User: The target is a dynein light chain from a fluke of the order Plagiorchiida, and the binder is a nanobody.

Target sequence: MGEVSAIVEGCTMNDEMLEEAVAVSSEAMQQFTLNKDIAAYVKREFDKKYDKSWHCVVGRDYGSFVTHETEHFVDFRLEGLAFLLFKTV

Starting nanobody: AVQLQASGGGFVQPGGSLRLSCAASGFTVNSHAMGWFRQAPGKEREFVSAILRYVERTYYADSVKGRFTISRDNSKNTVYLQMNSLRAEDTATYYCAAALKPTNDPDRESKYDYWGQGTQVTVSS

Modelled complex:
Amino acid sequence: MGEVSAIVEGCTMNDEMLEEAVAVSSEAMQQFTLNKDIAAYVKREFDKKYDKSWHCVVGRDYGSFVTHETEHFVDFRLEGLAFLLFKTV
Amino acid sequence: AVQLQASGGGFVQPGGSLRLSCAASGFTVNSHAMGWFRQAPGKEREFVSAILRYVERTYYADSVKGRFTISRDNSKNTVYLQMNSLRAEDTATYYCAAALKPTNDPDRESKYDYWGQGTQVTVSS
Repeated sequence: MGEVSAIVEGCTMNDEMLEEAVAVSSEAMQQFTLNKDIAAYVKREFDKKYDKSWHCVVGRDYGSFVTHETEHFVDFRLEGLAFLLFKTV
Repeated sequence: AVQLQASGGGFVQPGGSLRLSCAASGFTVNSHAMGWFRQAPGKEREFVSAILRYVERTYYADSVKGRFTISRDNSKNTVYLQMNSLRAEDTATYYCAAALKPTNDPDRESKYDYWGQGTQVTVSS
């Protein structure tokens, strides 16, 4: 798990934030099995580190379209799960 | 102790290919941004390529885009640089490097804390 690189599908974050998004998501997958719990962990960690308000969606197959703050969006896959992580006011 | 061992250099004709390896010990290559730099005699060391930690996000110097590919094999704790369509101007000592801290400037050599000894690539007829 921690030795697998994420595949980025879309990203407006800077590199440091992108790396942190993947690191936190990997931590969440190690601690939780339910996608809702994984998403909650990631959202809460990002709220703590990068201020509110973050939103996270986790699943295997879904479409999405969201409005987000400039440079605060990422969409990536890690071990077959898709993560959507973005910030709003 | 952290060590980086670059290998795979050699003599090759223009248009040829080489694959460089950078084997790491003391840390995992997925956990740090990894970079390749090169230095020709009498020139400053220049950025070639980088791969971010945890993600398949890569960067290339303009002079090597489309010809070089950086990759990471986590099972071997090794980073590679596949060099295709080699030219005389690619002749240099190639160094691999690792950044201890996250950075938004993976093309800056000052962001890299650990450096390998280098491997020589010579492109000549």

Where does the nanobody sit?

Model: It covers a site near the target's N-terminus: a loop around Glu3 and Ser5, a strand from Ala6 to Val8, and a helix carrying acidic Asp15, Glu16 and Glu19 beside nonpolar Leu18, Val22 and Ala23. The nanobody's CDR2 lies against the strand and helix, with CDR1 near the loop and CDR3 at the start of the helix. Numbering is sequential along each chain, not by an antibody scheme. Every structure and every effect on binding here is computed by a predictive model, not measured.

User: With the starting nanobody as the baseline, what does p.Glu56Asp do?

Model: It is predicted to diminish binding. Glu56 in CDR2 rests against target Ser5 and hydrogen bonds to it, while its backbone pairs with that of target Ala6. Aspartate, one carbon shorter, keeps only the Ser5 hydrogen bond. Binder Arg53 gains a salt bridge to target Glu20 and binder Val55 reaches target Val8, but these apparently do not make up for the looser hold on the strand. Glu56 stays.

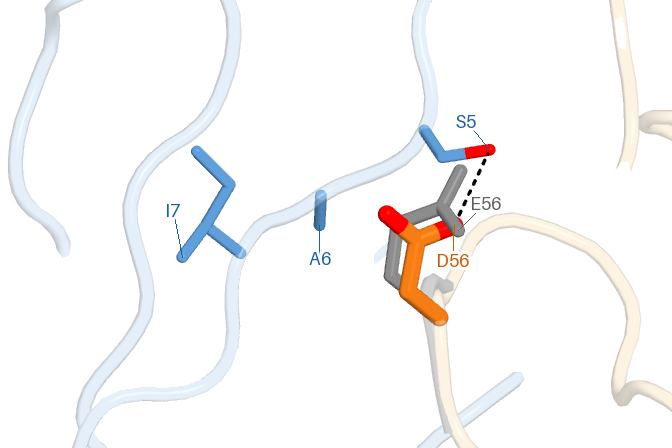
The p.Glu56Asp replacement beside target Ser5, Ala6 and Ile7, with the old side chain gray, the new one orange and target residues blue. The close-ups each come from a single predicted structure, whose polar contacts are dashed; some don't hold up in repeat predictions, and the text doesn't count them.

User: What about p.Val55Ile, next door?

Model: Predicted binding is greatly reduced. Val55 nestles against Leu18 and Val22 on the target helix, and with isoleucine the nanobody has no reliable placement. There may be too little room for an extra carbon, though no new contacts are available to confirm that. The baseline stands.

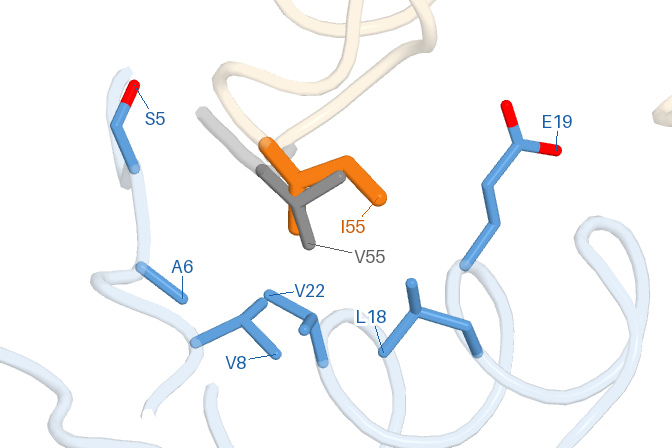
The p.Val55Ile replacement among target Ala6, Val8, Leu18 and Val22.

User: How does p.Asn30Gln/p.Val55Tyr fare?

Model: This design is predicted to bind far worse and is dropped. In the baseline, Asn30 in CDR1 hydrogen bonds to target Ser5 and the backbone of target Gly2, while Val55 meets the helix. Both side chains grow, and the complex becomes too uncertain to read. A bulky tyrosine plausibly crowds the helix, but the two effects cannot be separated.

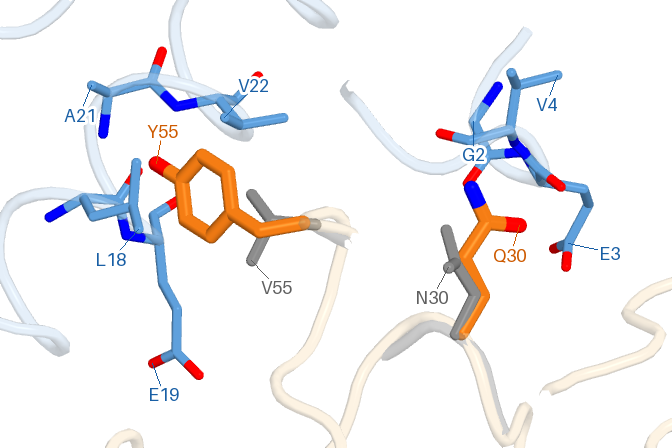
The p.Asn30Gln/p.Val55Tyr design laid onto the baseline pose, near target Gly2, Glu3, Leu18 and Val22.

User: And p.Ala33Tyr in CDR1?

Model: It is predicted to destabilize the complex severely. Ala33 only grazes target Glu19, and no dependable arrangement emerges with tyrosine. A residue with little contact does not necessarily have free space around it, and the ring may clash with the target or neighbouring binder loops. Alanine is retained.

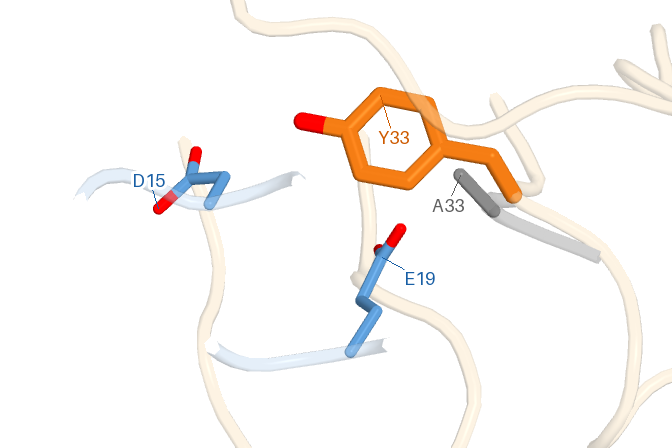
The p.Ala33Tyr replacement near target Asp15 and Glu19.

User: What happens with p.Tyr54Val?

Model: Predicted binding is essentially unchanged. Tyr54 in CDR2 makes a backbone hydrogen bond with target Ala6 and lies over target Glu19, Val22 and Ala23. Valine preserves all but the Ala23 contact, and binder Arg53 adds a salt bridge to target Glu20. The aromatic ring thus seems dispensable, but with no gain the baseline keeps tyrosine.

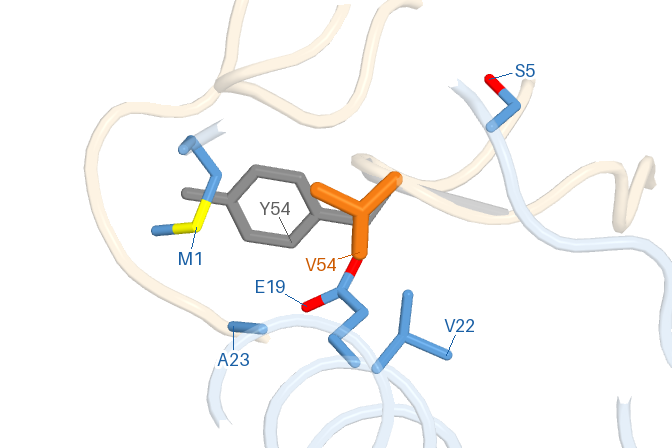
The p.Tyr54Val replacement with target Glu19, Val22 and Ala23.

User: What does p.Thr28Arg/p.Tyr54Met do?

Model: The pair is predicted to boost binding and becomes the baseline. Thr28 in CDR1 has no lasting contact with the target, whereas the long, positive arginine lies against target Glu3 and forms a salt bridge. Met54 keeps the backbone bond to target Ala6 and covers nonpolar Val22 and Ala23, giving up the Glu19 contact. Both replacements suit their surroundings, so neither can take sole credit.

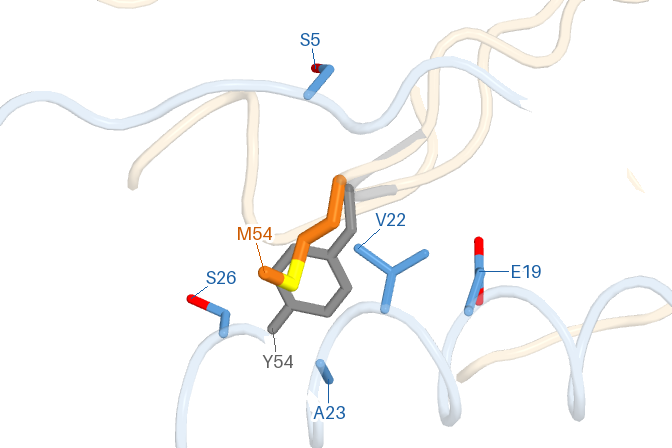
The p.Tyr54Met replacement with target Glu19, Val22, Ala23 and Ser26.

User: From there, what about p.Arg28His/p.Met54Tyr?

Model: This design is predicted to bind worse. Histidine, shorter and mostly neutral, loses the hold on target Glu3, while Tyr54 regains its contact with target Glu19. Binder Val55 and Glu56 pick up target Val8 and Ile7 respectively, but binder Arg57 loses its salt bridge to target Asp15. The missing charge pairs are a likely cause, although neither replacement is isolated. Arg28 and Met54 remain.

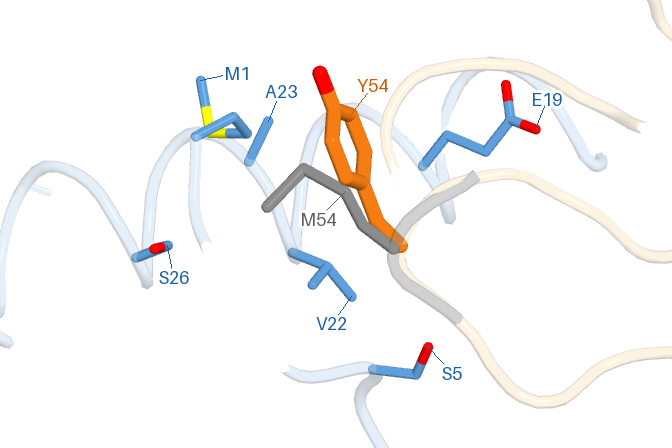
The p.Met54Tyr replacement beside target Glu19, Val22 and Ala23.

User: How does p.Glu56Asp behave on this baseline?

Model: Predicted binding is again reduced, so glutamate stays. Aspartate holds the hydrogen bond to target Ser5 but no longer lies snugly against it, and the backbone bond with target Ala6 disappears. Since the charge is the same, side chain length or backbone preference probably makes the difference.

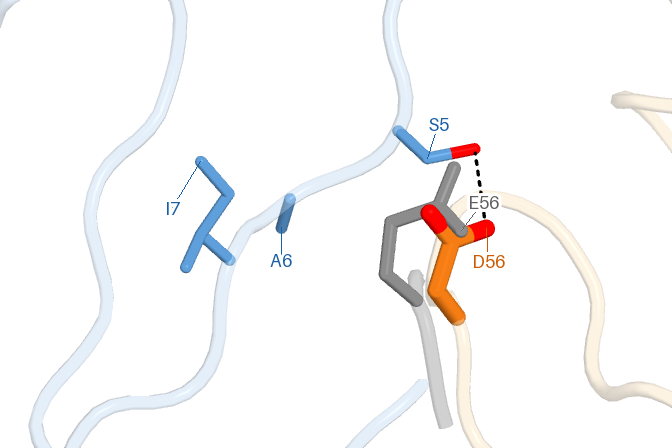
The p.Glu56Asp replacement alongside target Ser5, Ala6 and Ile7.

User: What is the effect of p.Leu52Phe?

Model: It is predicted to be highly damaging. Leu52 in CDR2 sits against target Asp15 and Glu19, one helical turn apart. With phenylalanine the nanobody cannot be positioned with any certainty, which suggests that the larger, rigid ring does not fit there. Leucine is kept.

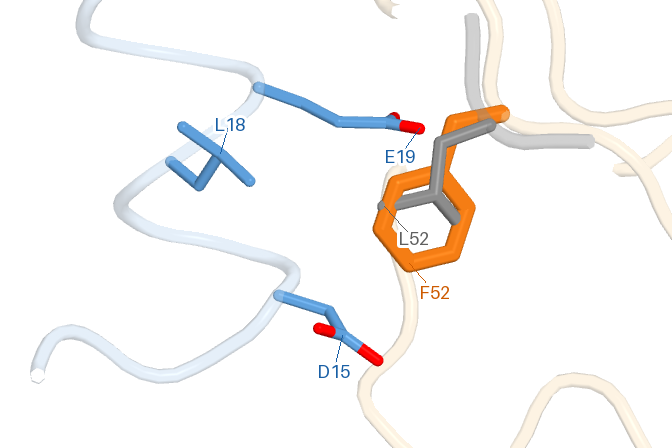
The p.Leu52Phe replacement facing target Asp15, Leu18 and Glu19.

User: And p.Met54Phe/p.Val55Ile?

Model: Together they are predicted to diminish binding sharply, and neither is adopted. Phe54 keeps methionine's contacts and adds target Val4. Ile55 still touches target Leu18 but trades Val22 for Ala6 and Val8. Meanwhile, binder Asn30 and Glu56 lose their hydrogen bonds to target Ser5, and binder Arg28 no longer lies against target Glu3. The added bulk may shift the interface at the expense of polar contacts. Isoleucine is suspect from its earlier result, while phenylalanine's share is unknown.

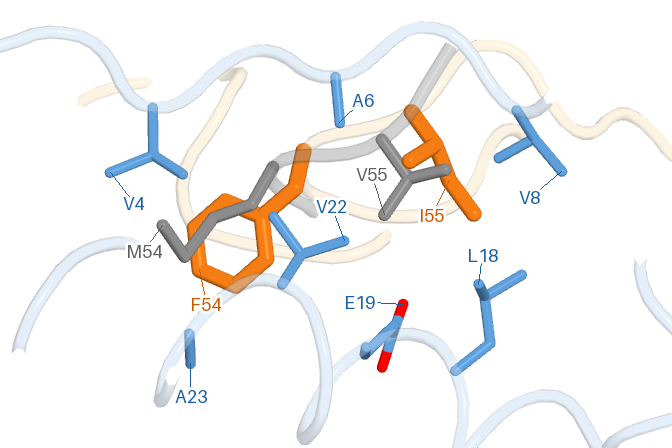
The p.Met54Phe/p.Val55Ile replacements among target Val4, Ala6, Val8, Leu18 and Val22.

User: What does p.Arg28Asn do?

Model: It is predicted to destabilize the complex. Asparagine hydrogen bonds to target Glu3 but lacks arginine's salt bridge and close side chain contact. As this is a lone replacement, it supports a role for Arg28 itself, probably through charge and reach. The baseline keeps arginine.

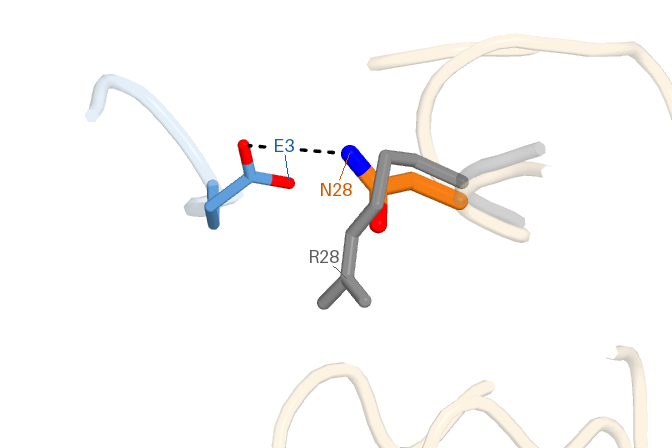
The p.Arg28Asn replacement next to target Glu3.

User: How about p.Leu52His?

Model: Predicted binding is much reduced. Leucine's fit against target Asp15 and Glu19 gives way to a complex with no trustworthy geometry. Histidine is more polar than phenylalanine, but both are flat rings, so shape may be the shared problem. Leu52 stays.

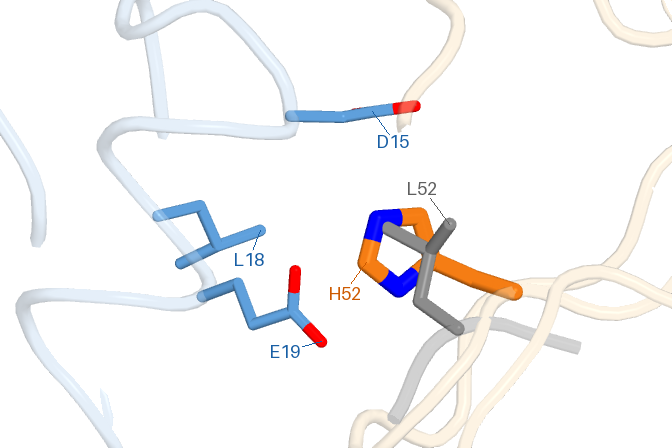
The p.Leu52His replacement near target Asp15, Leu18 and Glu19.

User: And p.Leu52Arg?

Model: This design is also predicted to bind far worse and is set aside. Arginine keeps contact with target Asp15 and Glu19 and forms salt bridges to both. Binder Asn30 gains contacts with target Gly2, while binder Arg28 loses its close fit against target Glu3. These contacts do not explain so large a drop. Perhaps leucine's compact shape matters more here than complementary charge.

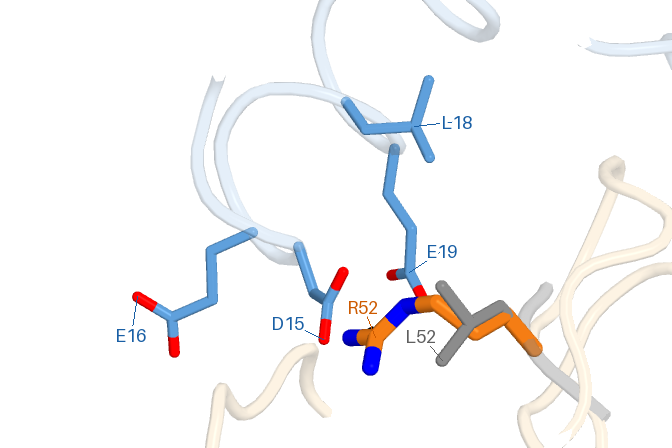
The p.Leu52Arg replacement with target Asp15, Glu16, Leu18 and Glu19.

User: What does p.Val55Ile do alone on the current baseline?

Model: It is predicted to be very damaging here too. Isoleucine retains target Leu18 and Val22 and adds Glu19, which binder Pro102 now touches as well. However, binder Glu56 loses its backbone bond to target Ala6, and framework Asn74 no longer rests on target Glu3. The extra carbon seems to lever CDR2 away from the strand, so valine is retained.

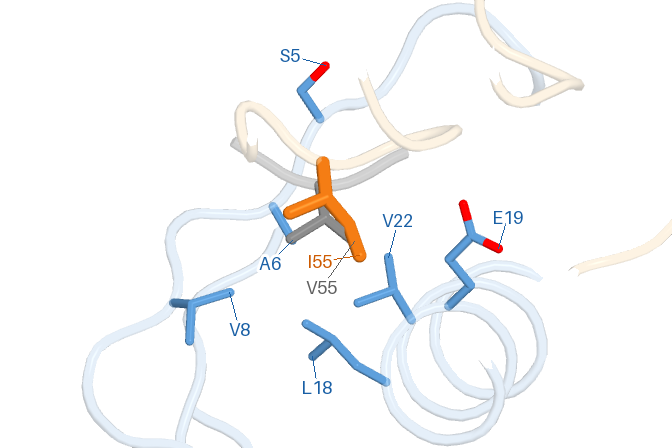
The p.Val55Ile replacement with target Ala6, Leu18, Glu19 and Val22.

User: What about p.Arg57Lys?

Model: Predicted binding is improved, and Lys57 joins the baseline. Arg57 in CDR2 forms a salt bridge with target Asp15 and leans on target Leu18. Lysine keeps the bridge without the Leu18 contact, and neighbouring binder Glu56 now reaches target Ile7. A slimmer positive group may let CDR2 settle closer to the strand.

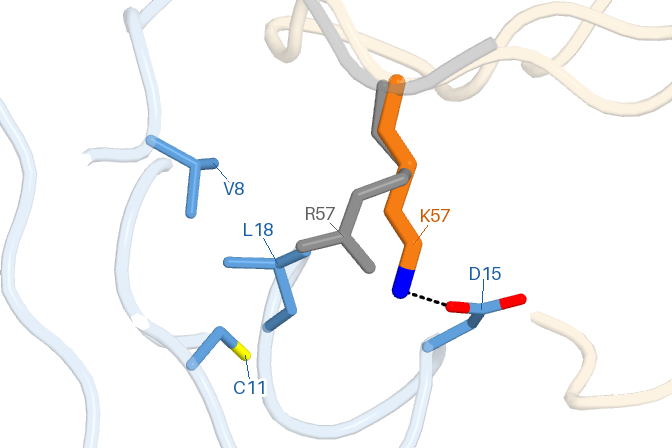
The p.Arg57Lys replacement near target Val8, Cys11, Asp15 and Leu18.

User: With Lys57 in place, how does p.Glu56Asp fare?

Model: It is still predicted to diminish binding. This time aspartate keeps both the hydrogen bond to target Ser5 and the backbone bond to Ala6, yet loses the close fit against Ser5 and Ile7. Binder Asn30 gains a contact with target Glu3. Lost side chain packing is common to each Asp56 design, which points to glutamate's extra length as the useful feature. Glu56 remains.

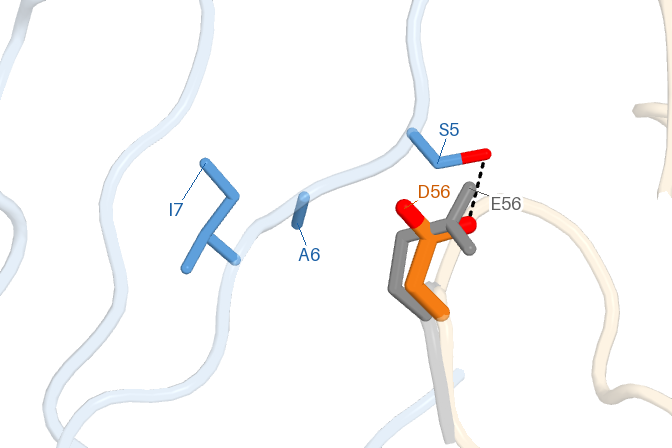
The p.Glu56Asp replacement against target Ser5, Ala6 and Ile7.

User: What happens with p.Thr103His in CDR3?

Model: It is predicted to be advantageous and is carried forward. Threonine and histidine both merely brush target Asp15 and Glu16, so the contacts do not account for the gain. An effect on the shape of CDR3 is possible but speculative.

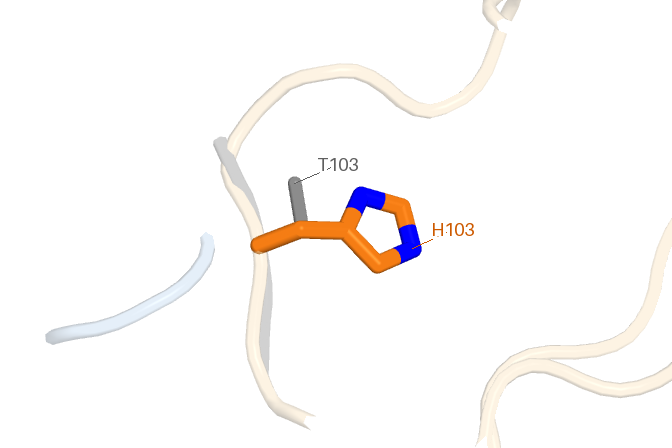
The p.Thr103His replacement, with no target residue close enough to be drawn.

User: And p.Leu52Phe on this baseline?

Model: It is predicted to destabilize the complex greatly. Leucine still rests on target Asp15 and Glu19, while phenylalanine again leaves the nanobody without a credible position. The replacements elsewhere apparently make no room for the ring, and Leu52 is kept.

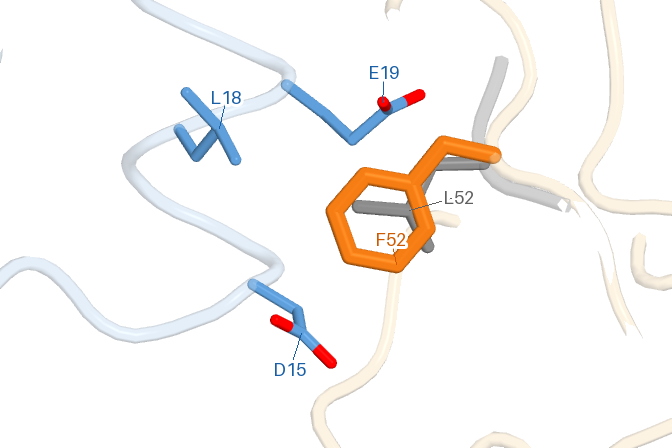
The p.Leu52Phe replacement beside target Asp15, Leu18 and Glu19.

User: Which design is best overall?

Model: The one carrying p.Thr28Arg/p.Tyr54Met/p.Arg57Lys/p.Thr103His. It is predicted to bind far better than the starting nanobody, and its interface is modelled with confidence.

Final sequence: AVQLQASGGGFVQPGGSLRLSCAASGFRVNSHAMGWFRQAPGKEREFVSAILRMVEKTYYADSVKGRFTISRDNSKNTVYLQMNSLRAEDTATYYCAAALKPHNDPDRESKYDYWGQGTQVTVSS

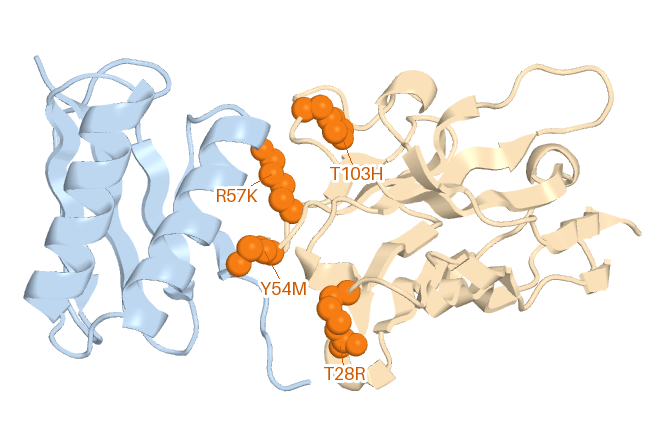
The whole final complex, with the target pale blue, the binder pale orange and the side chains that differ from the start as orange spheres.

User: What does this target want from a binder?

Model: The predictions favor a CDR2 that pairs with the target strand while fitting closely against the helix. Binder positions 54 and 56 make backbone bonds to target Ala6, and glutamate at 56 has the length to lie along Ser5 and Ile7. Binder Leu52 and Val55 supply compact aliphatic shapes against the helix. Position 54, over target Val22, is more permissive: valine matches tyrosine, and methionine appears in the best design.

Around that core, the predictions favor positive side chains that meet the target's acids, with binder Arg28 at Glu3, Arg53 at Glu19 and Lys57 at Asp15. Histidine is preferred to threonine at binder position 103, for unclear reasons. Binder Asn30, Tyr59, Arg72, Asn74, Pro102 and Asn104 also contact the target, though these, like Arg53, are never varied alone.

The things to avoid in the binder are rings or arginine at 52, extra bulk at 55, tyrosine at 33 and aspartate at 56. At positions 52 and 55 especially, the predictions favor keeping the fit over adding salt bridges or nonpolar surface.